Target, a DUF721 domain-containing protein from a Gemmatimonadota bacterium: MEEYGVLERVEQLGVLQEWPDIVGDSLSQVTKVRGIDNKTLLIEVRSSAWMMELNMLKNDVLDRVNERFEDIIFERIVFVLAETT

Starting binder: MSEEERRRLIRELIPRFREEVRERVRARLELSEEMRAELERLVEKQARRLQRFLDFAGYLMSEDEMREHVRDRADFEARFIVRHLRRMAAQQ

Structure prediction before any mutation:
Amino acid sequence: MEEYGVLERVEQLGVLQEWPDIVGDSLSQVTKVRGIDNKTLLIEVRSSAWMMELNMLKNDVLDRVNERFEDIIFERIVFVLAETT
Amino acid sequence: MSEEERRRLIRELIPRFREEVRERVRARLELSEEMRAELERLVEKQARRLQRFLDFAGYLMSEDEMREHVRDRADFEARFIVRHLRRMAAQQ
């Protein structure tokens, strides 16, 4: 059943696999890919300081993600703050 | 901490950020003259952005939080810069 979205999932898994390399191990401990929808990358952030700075760096982070894949695979990145447990 | 203490900490941490990024990049790459120039350009650009962020939001952070954030920010930048310089070298 490879035709039924397997290529899309392989591309999506590529972002999941590459996220720690893109942002670094430390930042990956406080962020995770929450979802991908219609070329929007949704990132959950568990640190208020990082939430604030990532929003200031939003376009730069988006560019770095797209450069990693040598294509424009996302048009938007959205950061959401995780609830503290 | 007081505003004076915070400003003093930021003046300490920005040079540390610069050096940390340089060290991490040099640990992974032999740098040509062109790559060294690009590294310095990027380090300075990102140091200014970090300083603006800390000036804006540092009052919300403890000293320990600020030190950790700067360290993590250096890791974030160094990983990008290594990748960037490799691509630059490959393109000639």

All structures and binding outcomes here are computed predictions, and none has been measured in an experiment.

## Variant 1: R73->L

With R73->L, predicted association with the target deteriorates sharply from that of the starting binder, our first reference. R73, on binder helix 3, lies against target W50 and forms a salt bridge with target E53. Leucine is shorter and uncharged, and the variant has no reliable placement on the target.

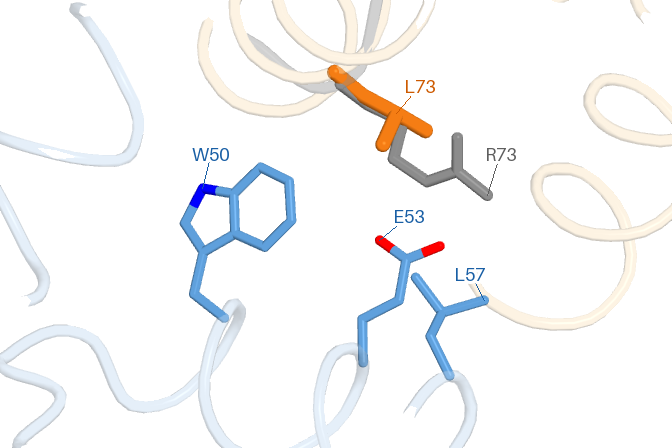
R73->L overlaid on the reference pose near target W50, E53 and L57, with the old side chain gray, the new one orange and target residues blue. These views use one predicted model apiece and draw its polar contacts as dashes; the discussion ignores those that don't recur across predictions.

## Variant 2: R73->L + E77->K + R79->H

Summary for R73->L + E77->K + R79->H: a large predicted setback, with an uncertain pose. In the reference, E77 pairs with target R64 and R79 with target D21. Lysine might repel R64, but R73->L is damaging enough alone that the other mutations cannot be judged.

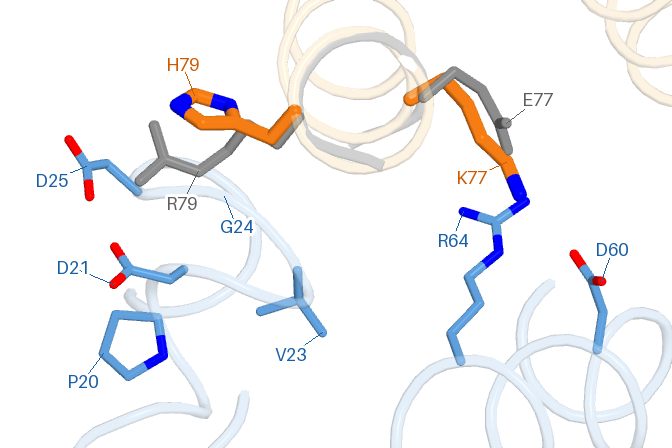
E77->K and R79->H overlaid on the reference pose near target D21, G24, D60 and R64.

## Variant 3: F76->M

According to the prediction, F76->M makes the binder much worse at holding the target. F76, on helix 3, nestles against target V23, L27 and R64. No dependable pose emerges with methionine, suggesting that this largely hydrophobic patch prefers a broad, rigid ring to a flexible chain.

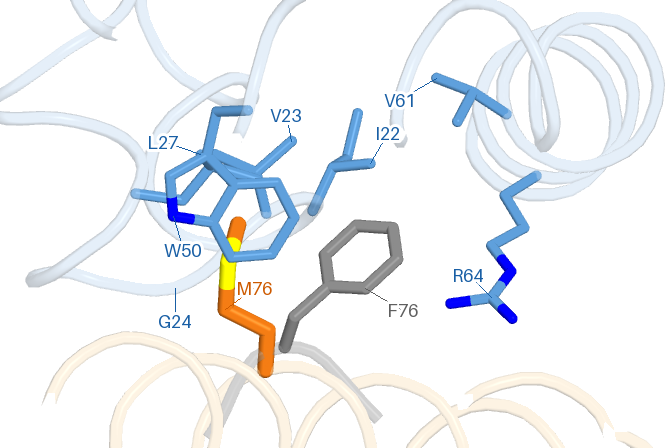
F76->M overlaid on the reference pose among target V23, L27, V61 and R64.

## Variant 4: R49->E

With R49->E, modelled association falls steeply. R49, on binder helix 2, forms a salt bridge with target D60. Glutamate would turn that attraction into repulsion, which may be why the binder cannot be placed with confidence.

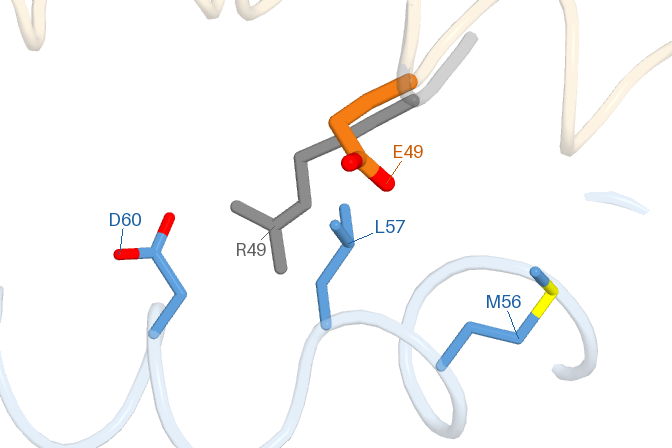
R49->E overlaid on the reference pose near target M56, L57 and D60.

## Variant 5: R73->K

Summary for R73->K: a large predicted setback. Lysine keeps the positive charge, yet the pose is unreliable, as with leucine. The site probably needs arginine's flat guanidinium group, which can both lie against target W50 and pair with target E53.

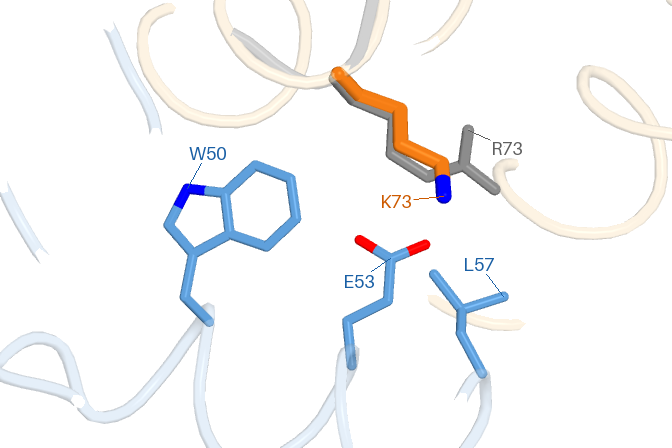
R73->K overlaid on the reference pose near target W50, E53 and L57.

## Variant 6: R79->I

According to the prediction, R79->I makes the binder much better at holding the target, and this variant becomes the reference. Position 79, on helix 3, gives up its salt bridge to target D21 but still rests on target G24. Elsewhere, binder R49 gains contact with target L57, while binder H69 loses packing against target E53. A compact hydrophobic group may suit the exposed backbone at G24, though the contacts do not fully explain so large a gain.

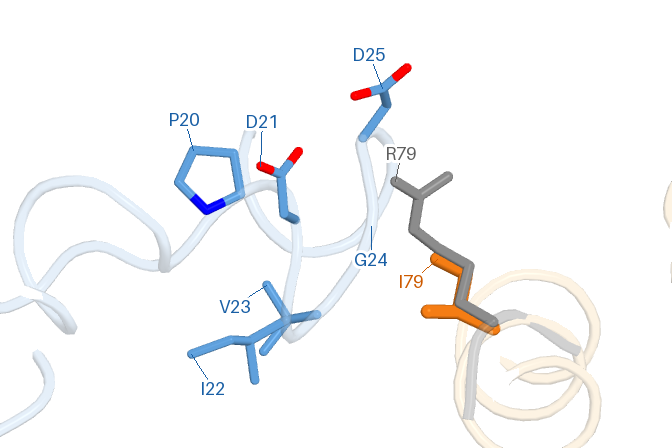
R79->I beside target D21 and G24.

## Variant 7: F53->V

With F53->V, predicted association deteriorates severely, leaving the pose in doubt. Binder F53, on helix 2, spreads across target A49, M52, E53 and M56. Valine is hydrophobic too, but probably too small to cover this surface.

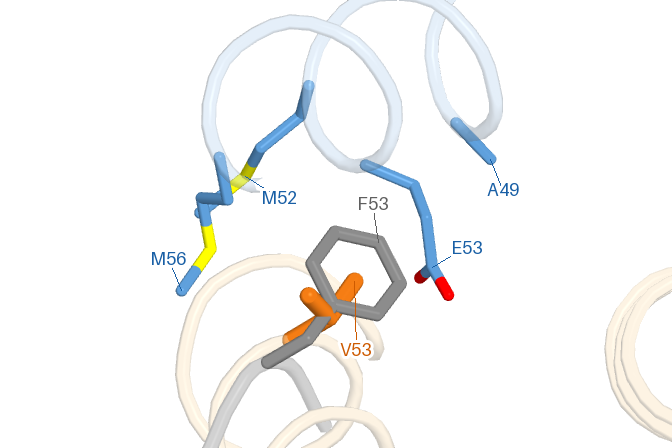
F53->V beside target A49, M52, E53 and M56.

## Variant 8: D75->Q

Summary for D75->Q: a predicted setback. In the reference, D75 on helix 3 hydrogen-bonds to target S26 and packs against it. Glutamine keeps that bond and adds one to the S26 backbone, but loses the packing. Binder H69 regains packing on target E53, and binder R49 leaves target L57. An extra hydrogen bond evidently does not guarantee a gain.

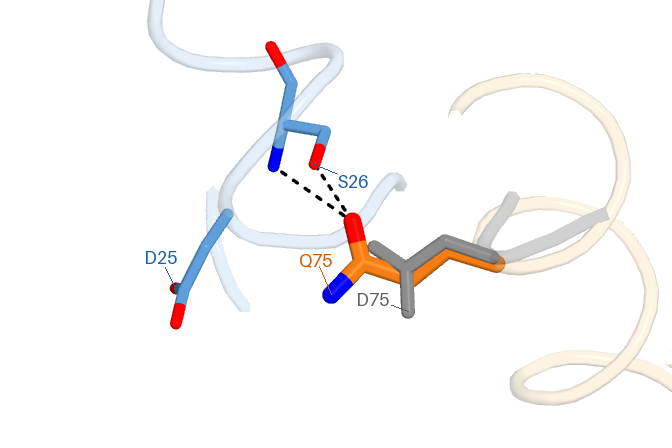
D75->Q beside target D25 and S26.

## Variant 9: L50->I

According to the prediction, L50->I leaves the binder no better or worse at holding the target, so it is not kept. Either side chain at this helix 2 position only grazes target E53, so little changes at the interface.

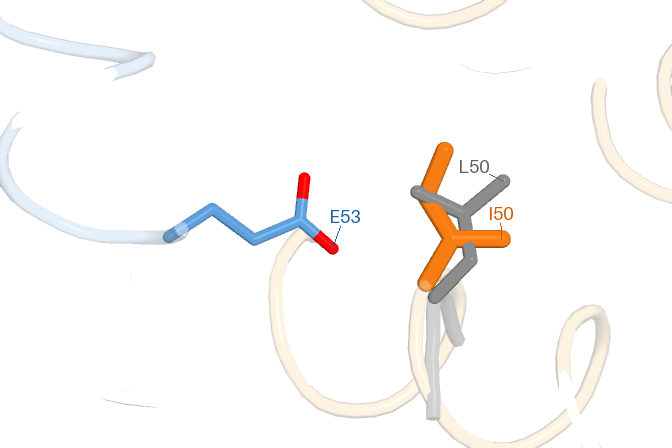
L50->I near target E53.

## Variant 10: F56->Y + M61->I + H69->G

With F56->Y + M61->I + H69->G, modelled association drops sharply and the pose becomes uncertain. In the reference, F56 and the loop residue M61 only brush target M56 and A49, respectively. H69, on helix 3, packs against target A49 and W50 and hydrogen-bonds to target E53. Glycine removes that side chain and tends to loosen helices, making it the likeliest cause, though it is not tested alone.

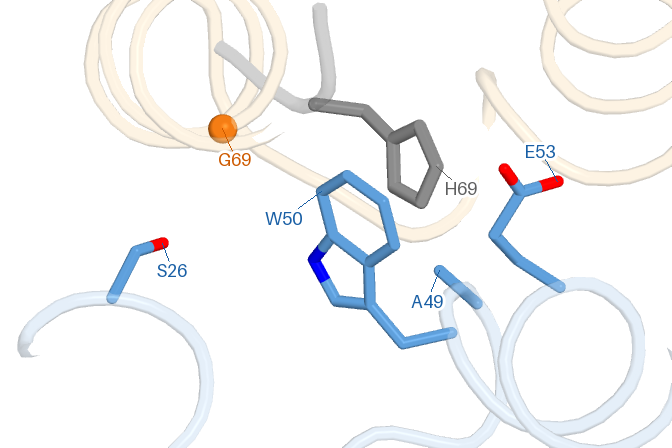
H69->G near target A49, W50 and E53.

## Variant 11: R87->K

Summary for R87->K: a neutral change in the prediction, and the reference stays. Near the end of helix 3, lysine retains arginine's hydrogen bond to the backbone of target E67 and adds a salt bridge with that residue. This peripheral site seems to accept either positive side chain.

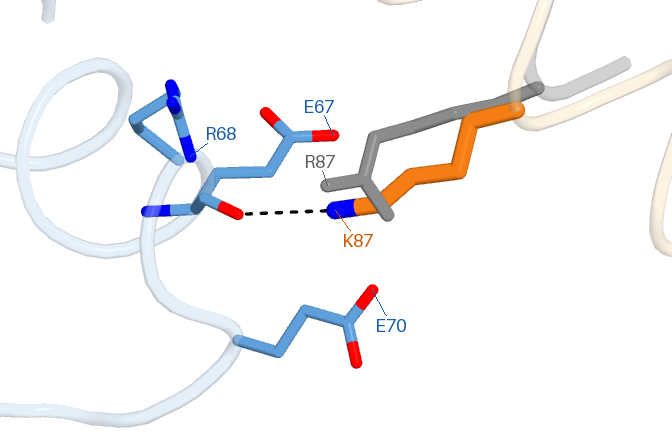
R87->K near target E67, R68 and E70.

## Variant 12: D75->E

According to the prediction, D75->E makes the binder better at holding the target, and it joins R79->I in the reference. Glutamate keeps the hydrogen bond to target S26 and reaches the backbone of target D25, despite approaching that residue's negative charge. Glutamine has similar length and fares worse, so the benefit may require both reach and a carboxylate, a good acceptor for backbone NH groups.

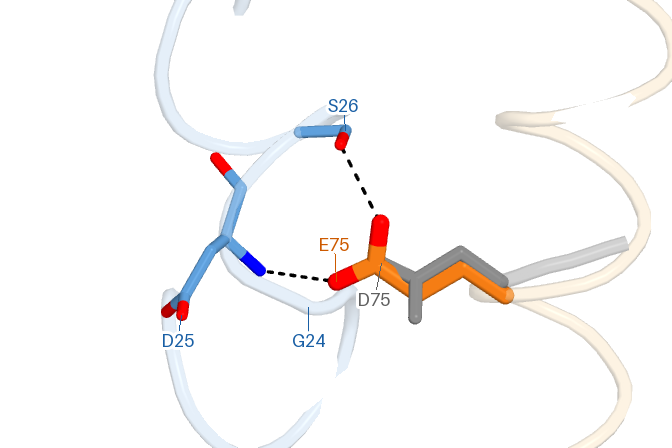
D75->E beside target G24, D25 and S26.

## Variant 13: R49->M + F80->G + R83->F

With R49->M + F80->G + R83->F, predicted association seems to hold, and the reference is unchanged. M49 keeps contact with target L57 but loses the bridge to D60, while G80 gives up most packing on target R64. F83 replaces a like-charge encounter with target R68 by packing on E67 and R68. Binder R73 also gains contact with target L57, and binder F76 a backbone hydrogen bond to target R64. Gains and losses may cancel, but the position 49 salt bridge is dispensable in this combination.

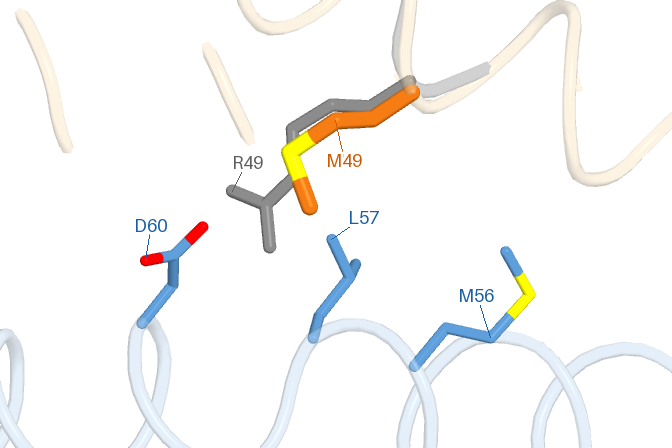
R49->M near target M56, L57 and D60.

## Variant 14: F53->R

Summary for F53->R: a large predicted setback, without a trustworthy pose. Arginine has the length valine lacks, but brings a charge to the largely nonpolar patch around target A49, M52 and M56. Together, the two variants suggest a need for both bulk and hydrophobicity.

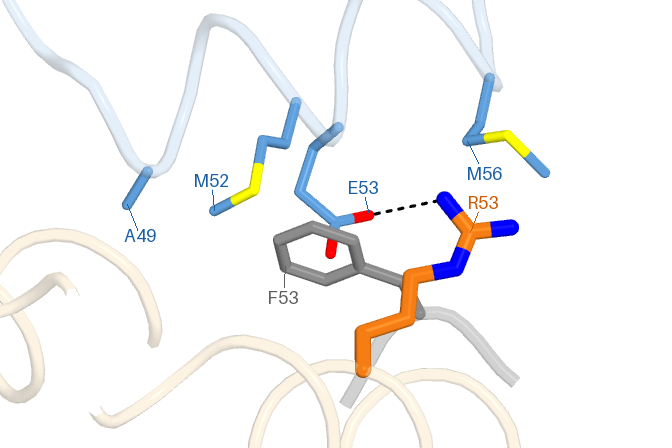
F53->R beside target A49, M52, E53 and M56.

## Variant 15: E77->S

According to the prediction, E77->S makes the binder far worse at holding the target. Serine is too short and lacks the charge to replace this helix 3 salt bridge with target R64. The pose becomes unreliable, suggesting that the pair helps position the helix.

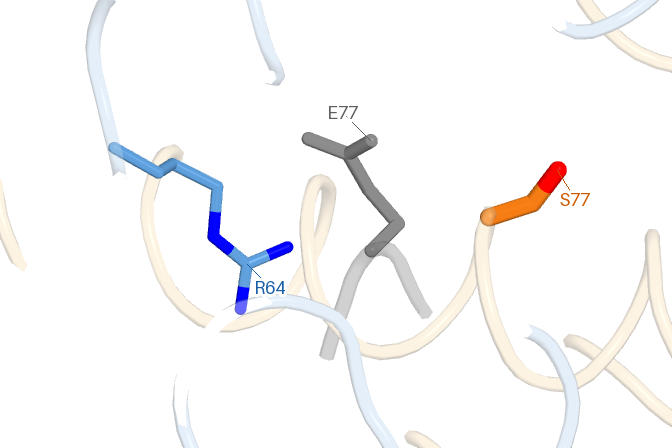
E77->S near target R64.

## Variant 16: Q46->N + E75->A + E77->L

With Q46->N + E75->A + E77->L, modelled association deteriorates greatly, and no convincing pose remains. Binder Q46 only skims target D60 and R64, whereas the other mutations remove the groups that bond to target D25, S26 and R64. Losing E77 could suffice, as the serine variant suggests, but the effects are not separated.

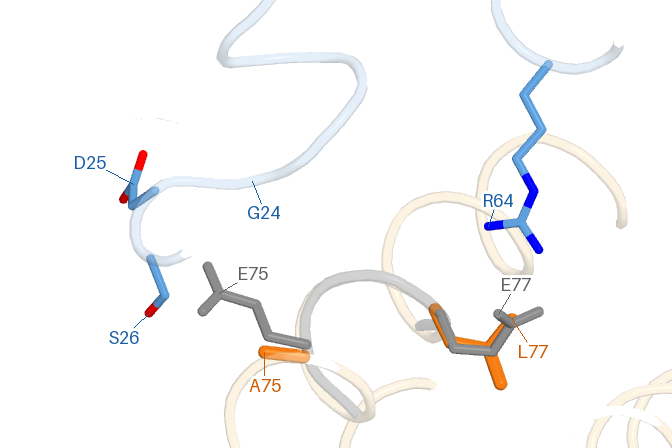
E75->A and E77->L overlaid on the reference pose near target D25, S26 and R64.

## Variant 17: G58->A + D72->A + F80->W

Summary for G58->A + D72->A + F80->W: a predicted improvement, and all three are kept. Position 58 has no persistent target contact, though alanine may steady helix 2. A72 loses a hydrogen bond to target S26 but still packs on S26 and W50. W80 stays against target R64 and adds a hydrogen bond to target E67.

Elsewhere, binder R73 gains contact with target L57 and binder E75 bonds to the S26 backbone, while binder R49 and A57 lose packing on target L57 and M52, respectively. No single mutation can take the credit.

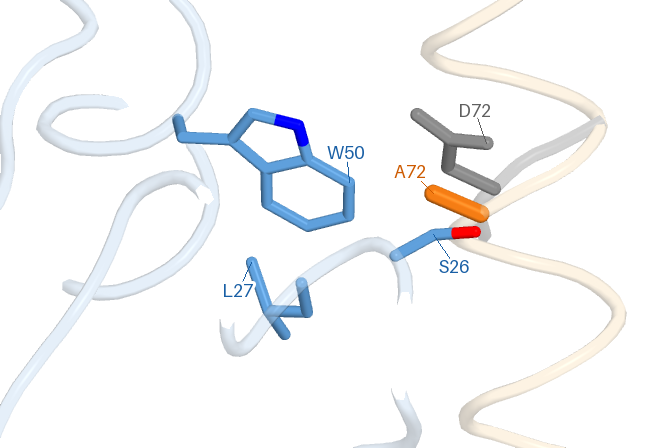
D72->A beside target S26, L27 and W50.

## What the predictions favor

The best design carries G58->A + D72->A + D75->E + R79->I + F80->W. It has a confidently modelled interface and is predicted to bind far better than the starting binder.

Final binder: MSEEERRRLIRELIPRFREEVRERVRARLELSEEMRAELERLVEKQARRLQRFLDFAAYLMSEDEMREHVRARAEFEAIWIVRHLRRMAAQQ

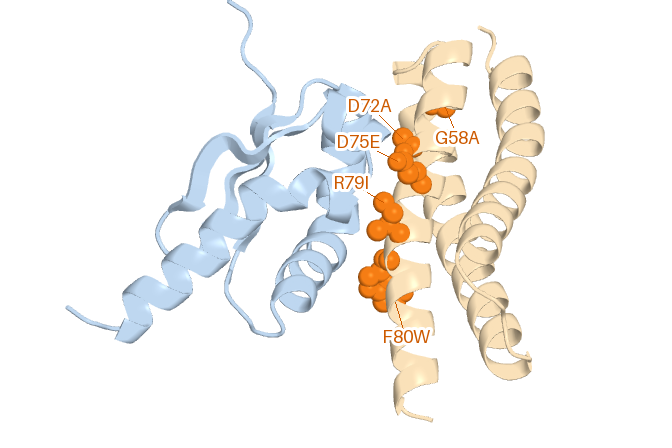
The final complex, with the target pale blue, the binder pale orange and side chains that differ from the start as orange spheres.

The predictions favor two aromatic anchors on the binder: F53 against target A49, M52, E53 and M56, and F76 against target V23, L27, V61 and R64. They also favor arginine specifically at binder position 73, facing target W50 and E53, and glutamate at 77, paired with target R64. Binder H69 is probably worth keeping, though it is only changed in combination.

Around target G24, D25 and S26, the preferred binder residues are hydrophobic isoleucine at 79 and glutamate at 75. Alanine at 58 and 72 and tryptophan at 80 are supported only as a set, while positions 50 and 87 tolerate the conservative swaps tried.

The changes to avoid are replacing the aromatic anchors with smaller, flexible or charged side chains, disturbing R73 or E77, using glutamine at 75, and placing a negative charge at binder position 49, opposite target D60.